# Nanobody variants against a Letm1 RBD domain-containing protein

The binder covers a largely helical surface of a Letm1 RBD domain-containing protein from Hypocreomycetidae, where hydrophobic side chains lie among charged ones. It is a nanobody, numbered sequentially along its chain rather than by an antibody scheme. All structures and binding effects here are model predictions, not experimental findings.

Target: MVGAHVKGNLRMVFLDGDDRLLRRDGGLAALEPEEVRIACAERGVDVLGKGDGELRQRLGDWLRLTADEDPADRRRRMTVLLTTRVDNWPTTSNFALPEWHL

Starting binder: QVQLQESGGGLEQAGDSLRLSCAASGLTVSTYTMGWFRQAPGKEREFVAYIRWEIDTTYYTNSVKGRFTISRDNAKNTVYLQMNSLKPEDTAVYYCARNRPDYPAYRLRGYDYWGQGTQVTVSS

Each variant makes one or more swaps in the running best, initially the starting binder, and is compared with it.

## 1. Arg52Phe

Variant Arg52Phe is predicted to lower affinity. In CDR2, Arg52 packs against target Phe14 and forms salt bridges with target Asp18 and Glu42. Phenylalanine cannot pair with these acids, which may contribute, but the variant yields no reliable pose to inspect.

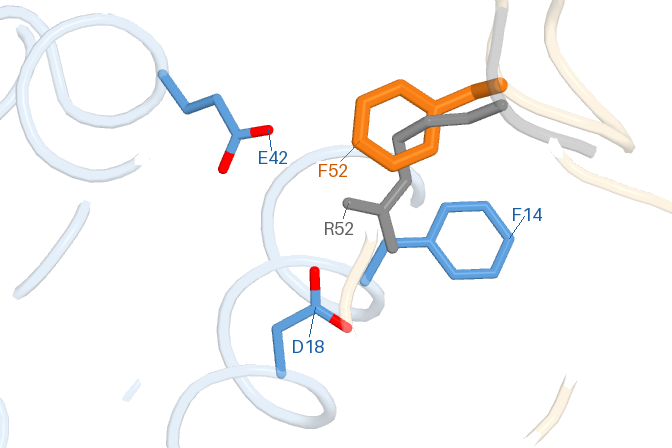
Arg52Phe near target Phe14, Asp18 and Glu42, with the old side chain gray, the new one orange and target residues blue. Here and below, any dashes link polar atoms that lie close in one sampled model; the text follows the consensus of the predictions, so the two can differ.

## 2. Tyr106Arg

Change: Tyr106Arg. Predicted effect on the binder's hold: much looser. Tyr106, in CDR3, lies against target Asp18, Leu31, Ile38 and Ala39 and hydrogen-bonds to the Asp18 backbone. Arginine's placement is uncertain, but a charge probably suits this mostly nonpolar pocket poorly.

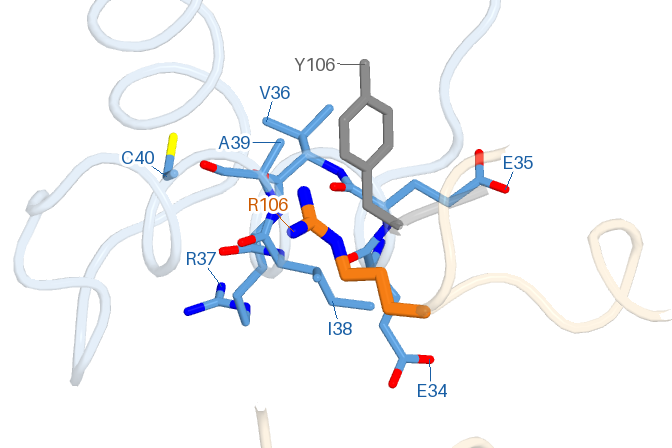
Tyr106Arg laid onto the earlier pose, near target Glu35, Ile38 and Ala39.

## 3. Tyr50Phe + Arg52Ser + Tyr106His

The binder is altered by Tyr50Phe + Arg52Ser + Tyr106His. Its predicted grip loosens greatly. The swaps remove the CDR2 hydroxyl that bonds to target Glu42, Arg52's charge and the pocket tyrosine. No dependable pose emerges, and their effects cannot be separated.

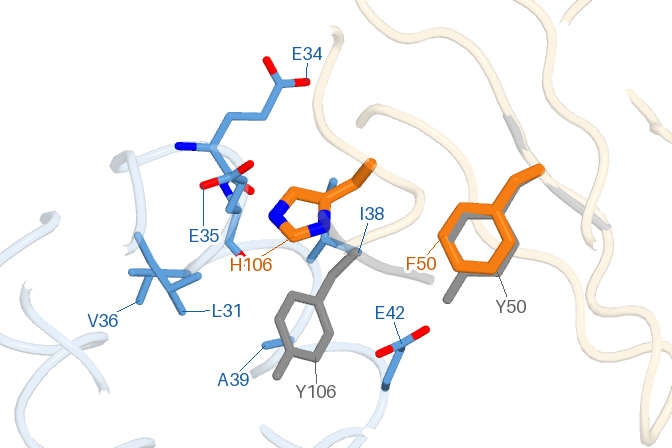
Tyr106His and Tyr50Phe laid onto the earlier pose, near target Leu31, Ile38 and Glu42.

## 4. Tyr103Thr

Variant Tyr103Thr is predicted to enhance affinity and becomes the running best. Either side chain at this CDR3 position only grazes target Asp18 and Leu21. Elsewhere, binder Arg109 gains a backbone hydrogen bond to target Glu35, while binder Glu54 leaves target Phe14. The benefit may be indirect, through loop shape.

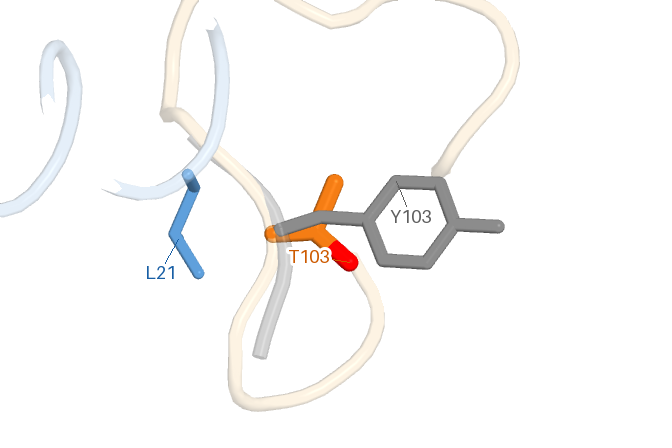
Tyr103Thr beside target Leu21.

## 5. Tyr106Phe

Change: Tyr106Phe. Predicted effect on the hold: much tighter, so the swap is kept. In the running best, Tyr106 packs against target Leu22, Leu31, Ile38 and Ala39, without its earlier hydrogen bond. Phenylalanine retains that packing and also reaches target Glu42. It plausibly fills the pocket without the cost of burying an unpaired hydroxyl.

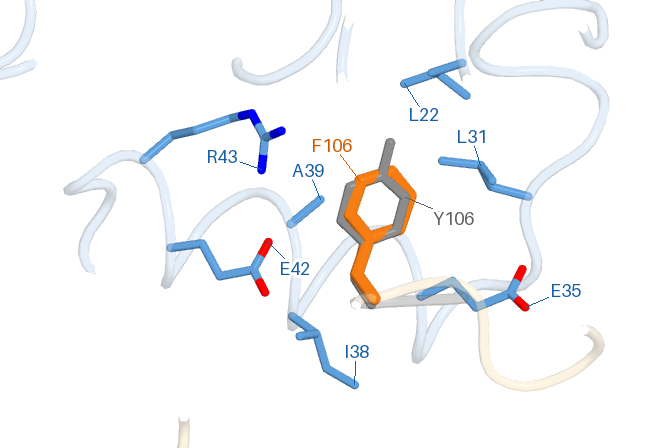
Tyr106Phe among target Leu22, Leu31, Ile38, Ala39 and Glu42.

## 6. Phe106Thr

The binder is altered by Phe106Thr. Its modelled grip weakens sharply. Threonine touches target Glu35 and Ala39 and hydrogen-bonds to Glu42, but loses Leu22, Leu31 and Ile38. Neighboring binder Arg107 also loses packing. A new polar bond apparently cannot replace the ring's hydrophobic bulk.

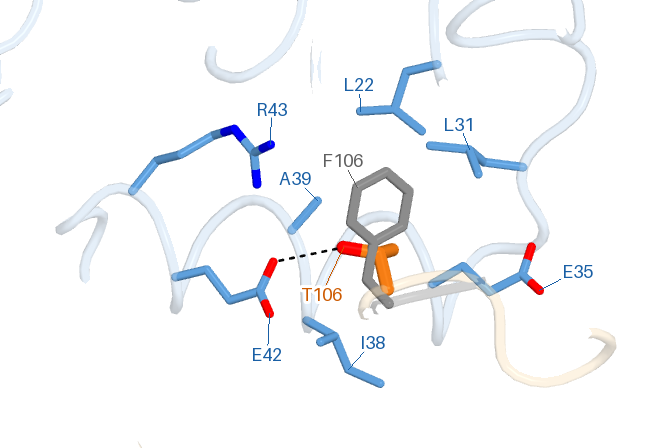
Phe106Thr among target Leu22, Leu31, Glu35, Ile38, Ala39 and Glu42.

## 7. Arg109Tyr

Variant Arg109Tyr is expected to lower affinity. In CDR3, Arg109 forms a salt bridge with target Glu32 and a backbone hydrogen bond to target Glu35. Tyrosine merely brushes Glu35, suggesting that this acidic edge prefers a positive partner.

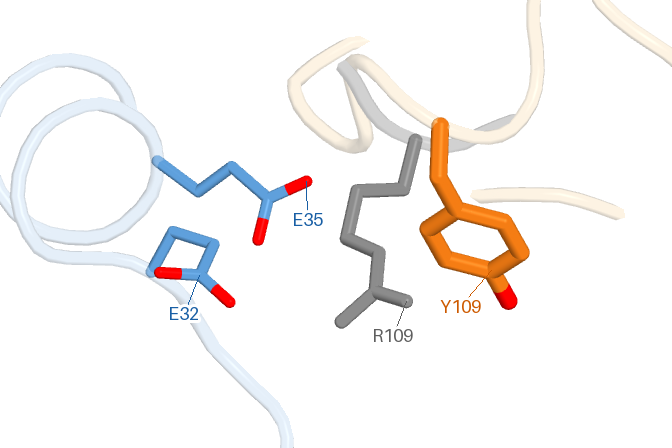
Arg109Tyr near target Glu32 and Glu35.

## 8. Arg52Trp + Phe106Asp + Arg107Lys

Change: Arg52Trp + Phe106Asp + Arg107Lys. Predicted effect on the hold: far looser. The swaps replace the partner of target Asp18, the pocket ring, and the CDR3 arginine that packs on target Leu31 and pairs with Glu35. Aspartate seems ill suited to a greasy pocket flanked by acids, but the pose is unresolved and no swap is isolated.

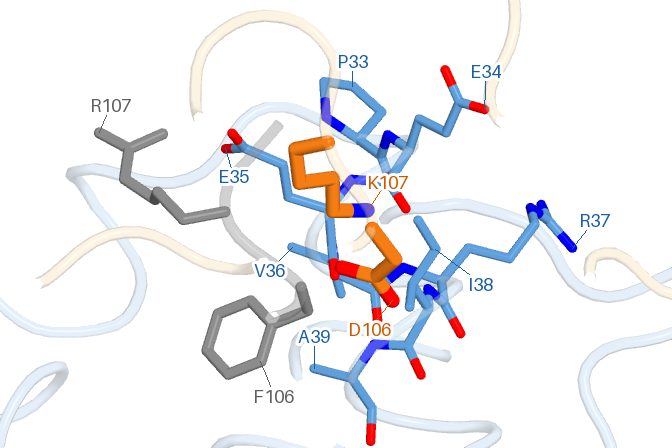
Phe106Asp and Arg107Lys laid onto the earlier pose, near target Glu35, Ile38 and Ala39.

## 9. Tyr50Lys

The binder is altered by Tyr50Lys. Its predicted grip stays about the same, and the swap is not kept. A salt bridge replaces the hydrogen bond to target Glu42, which seems to accept either partner. Some packing is added elsewhere, while binder Arg107 and Arg109 lose hydrogen bonds to target Ala30 and Glu35, respectively.

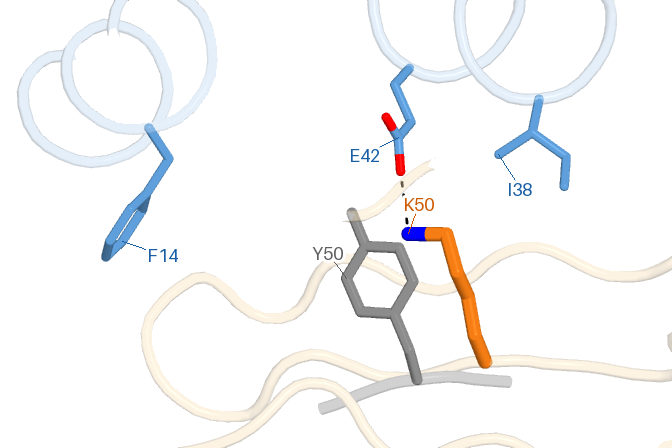
Tyr50Lys near target Phe14, Ile38 and Glu42.

## 10. Phe106Arg

Variant Phe106Arg is predicted to lower affinity greatly. The ring that sits against target Leu22, Leu31, Ile38 and Ala39 is gone, and no credible pose results. As in variant 2, the nearby acids apparently do not compensate for putting a charge here.

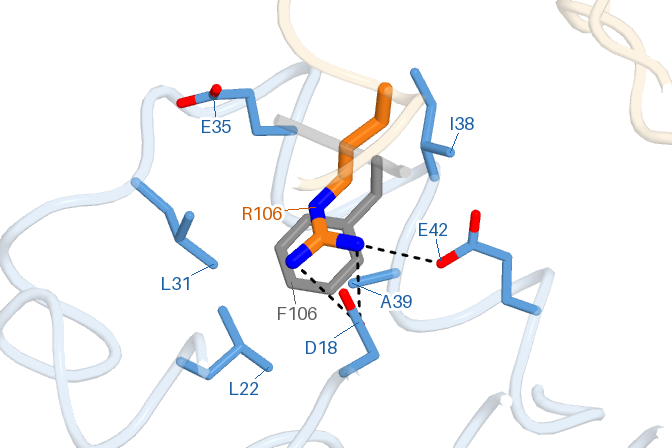
Phe106Arg near target Leu22, Leu31, Ile38 and Ala39.

## 11. Asp102Glu

Change: Asp102Glu. Predicted effect on the hold: essentially none, so Asp102 stays. This CDR3 aspartate skims target Leu21 and Arg24, whereas the longer glutamate forms a salt bridge with Arg24. A peripheral ion pair may gain little because water competes for both charges.

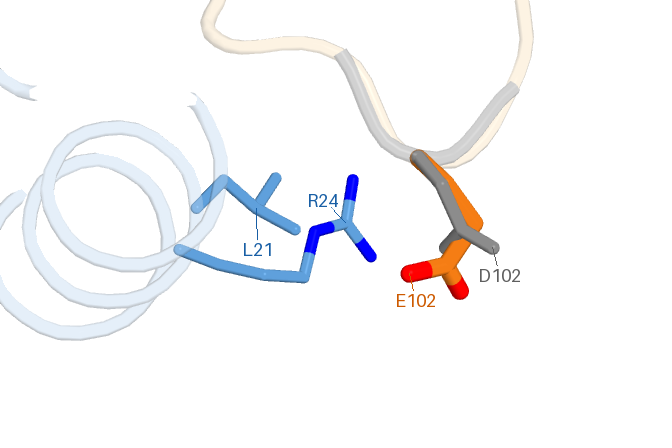
Asp102Glu near target Leu21 and Arg24.

## 12. Tyr50Trp + Tyr59Val + Leu108Lys

The binder is altered by Tyr50Trp + Tyr59Val + Leu108Lys. Its computed grip loosens markedly. Trp50 still bonds to target Glu42 and adds packing on Ile38, but Val59 loses the CDR2 tyrosine's contact with target Ile38 and Ala41. In CDR3, Lys108 trades leucine's packing on target Glu34, Glu35 and Ile38 for salt bridges with Glu32 and Glu34, while binder Arg109 loses its own to Glu32. Together, the changes may cover Ile38 less well.

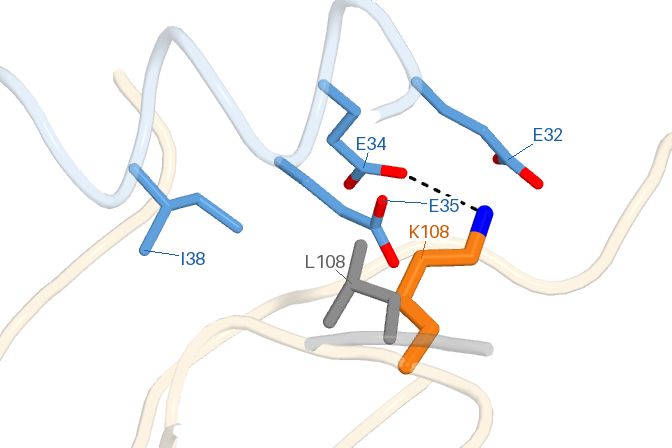
Leu108Lys near target Glu32, Glu34, Glu35 and Ile38.

## 13. Pro104Asp + Phe106Leu + Arg107Asn

Variant Pro104Asp + Phe106Leu + Arg107Asn is predicted to reduce affinity severely. It replaces a CDR3 proline resting on target Asp18 and Leu21 with an acid, shrinks the pocket residue and removes the charge facing target Glu35. The pose is uncertain, and leucine cannot be judged separately.

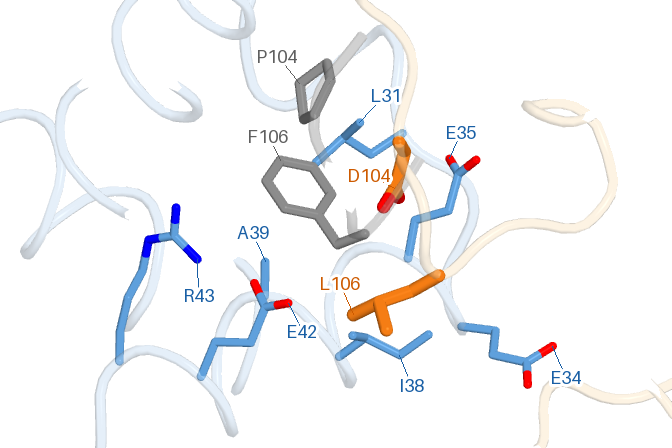
Phe106Leu and Pro104Asp laid onto the earlier pose, near target Leu31, Ile38 and Glu42.

## 14. Tyr59Asn

Change: Tyr59Asn. Predicted effect on the hold: looser. Asparagine hydrogen-bonds to the backbone of target Ile38 but gives up tyrosine's packing on Ile38 and Ala41. That packing probably matters more than the accompanying loss of hydrogen bonds at binder Arg107 and Arg109, which variant 9 tolerates.

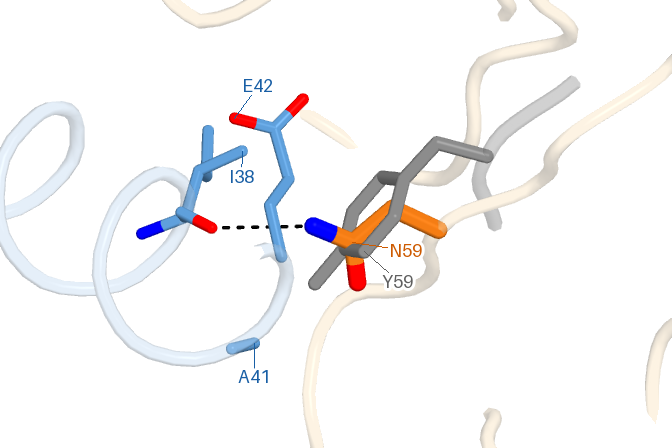
Tyr59Asn near target Ile38, Ala41 and Glu42.

## 15. Arg52Lys + Ile55Phe + Tyr59Met

The binder is altered by Arg52Lys + Ile55Phe + Tyr59Met. Its predicted grip weakens. Lys52 loses the salt bridge to target Asp18 and hardly reaches Phe14. Phe55 keeps target Leu10 but loses Phe14, and Met59 shifts off target Ile38. Binder Phe106 also leaves target Leu22. These CDR2 swaps may jointly unsettle the fit.

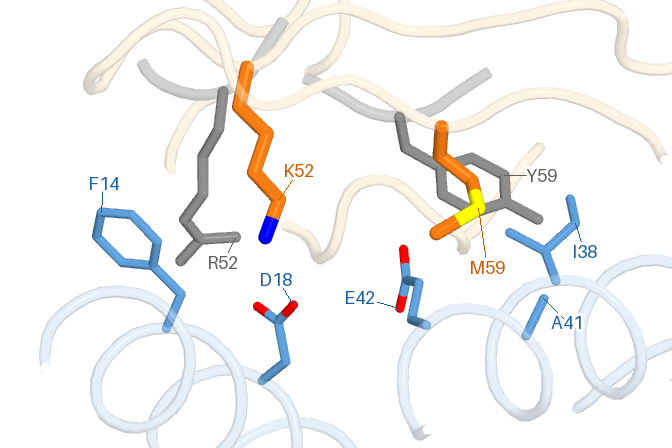
Tyr59Met and Arg52Lys near target Phe14, Asp18, Ile38 and Ala41.

## 16. Arg52Lys

Variant Arg52Lys is predicted to lower affinity. Lysine keeps both the packing on target Phe14 and the salt bridge with Asp18, so the contacts do not explain the result. Arginine's flat guanidinium group may simply fit better.

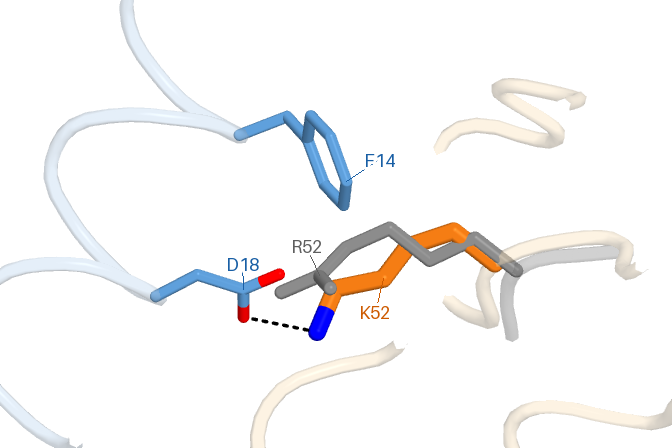
Arg52Lys beside target Phe14 and Asp18.

## 17. Asp102Pro

Change: Asp102Pro. Predicted effect on the hold: much looser. Proline packs on target Leu21, which aspartate only grazes, but binder Arg107 and Arg109 lose hydrogen bonds, and Arg109's salt bridge to target Glu32 breaks. Proline's constrained backbone may distort CDR3.

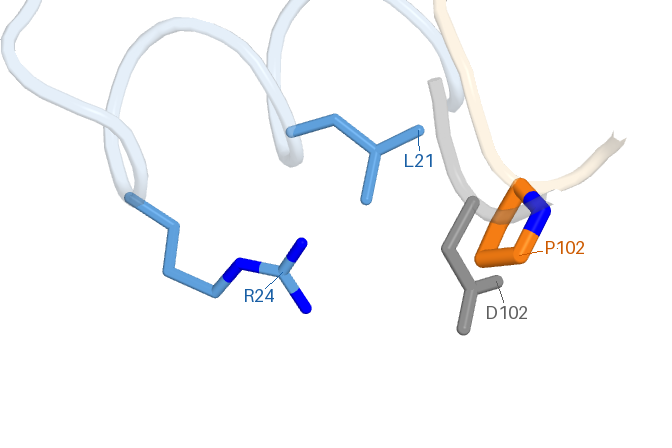
Asp102Pro near target Leu21 and Arg24.

## 18. Tyr50Lys + Thr57Ser + Ala105Ser

The binder is altered by Tyr50Lys + Thr57Ser + Ala105Ser. Its predicted grip tightens, making this the running best. Lys50 pairs with target Glu42, which Ser57, in CDR2, now brushes. In CDR3, Ser105 keeps alanine's backbone hydrogen bond to target Asp18 and adds one from its hydroxyl. Binder Thr61 gains a bond to target Glu34, while binder Arg52 loses its salt bridge to Asp18. Tyr50Lys alone makes little difference, so the serines probably contribute, though neither is isolated.

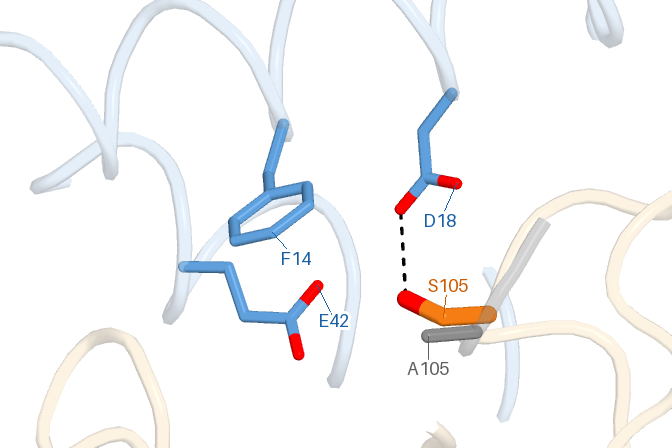
Ala105Ser with target Phe14, Asp18 and Glu42.

## The overall best design

The best design carries Tyr50Lys + Thr57Ser + Tyr103Thr + Ala105Ser + Tyr106Phe. It is predicted to bind far better than the starting binder, with a confidently modelled interface.

Final binder: QVQLQESGGGLEQAGDSLRLSCAASGLTVSTYTMGWFRQAPGKEREFVAKIRWEIDSTYYTNSVKGRFTISRDNAKNTVYLQMNSLKPEDTAVYYCARNRPDTPSFRLRGYDYWGQGTQVTVSS

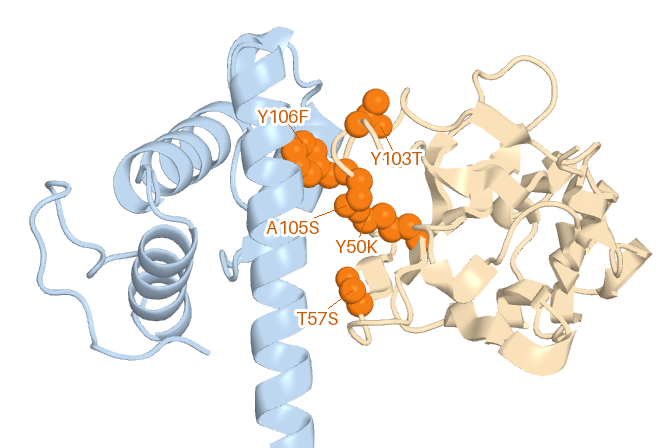
The whole final complex, with the target pale blue, the binder pale orange and side chains that differ from the start as orange spheres.

## What this target wants

Above all, the predictions favor phenylalanine at binder position 106, in the pocket formed by target Leu22, Leu31, Ile38 and Ala39. Around it, the best design keeps Tyr59 and Leu108 against target Ile38, and Ile55 against target Leu10 and Phe14. Arginine is preferred at binder position 52, beside Phe14, even though its salt bridges do not persist.

The acidic rim appears to suit positive charges and hydrogen-bond donors: binder Arg109 for target Glu32, Arg107 for Glu35, Lys50 or Tyr50 for Glu42, and possibly Ser105 for Asp18. Threonine is favored over tyrosine at binder position 103.

The predictions argue against charged or small polar residues at binder position 106, proline at 102, and giving up hydrophobic packing to gain a hydrogen bond or salt bridge.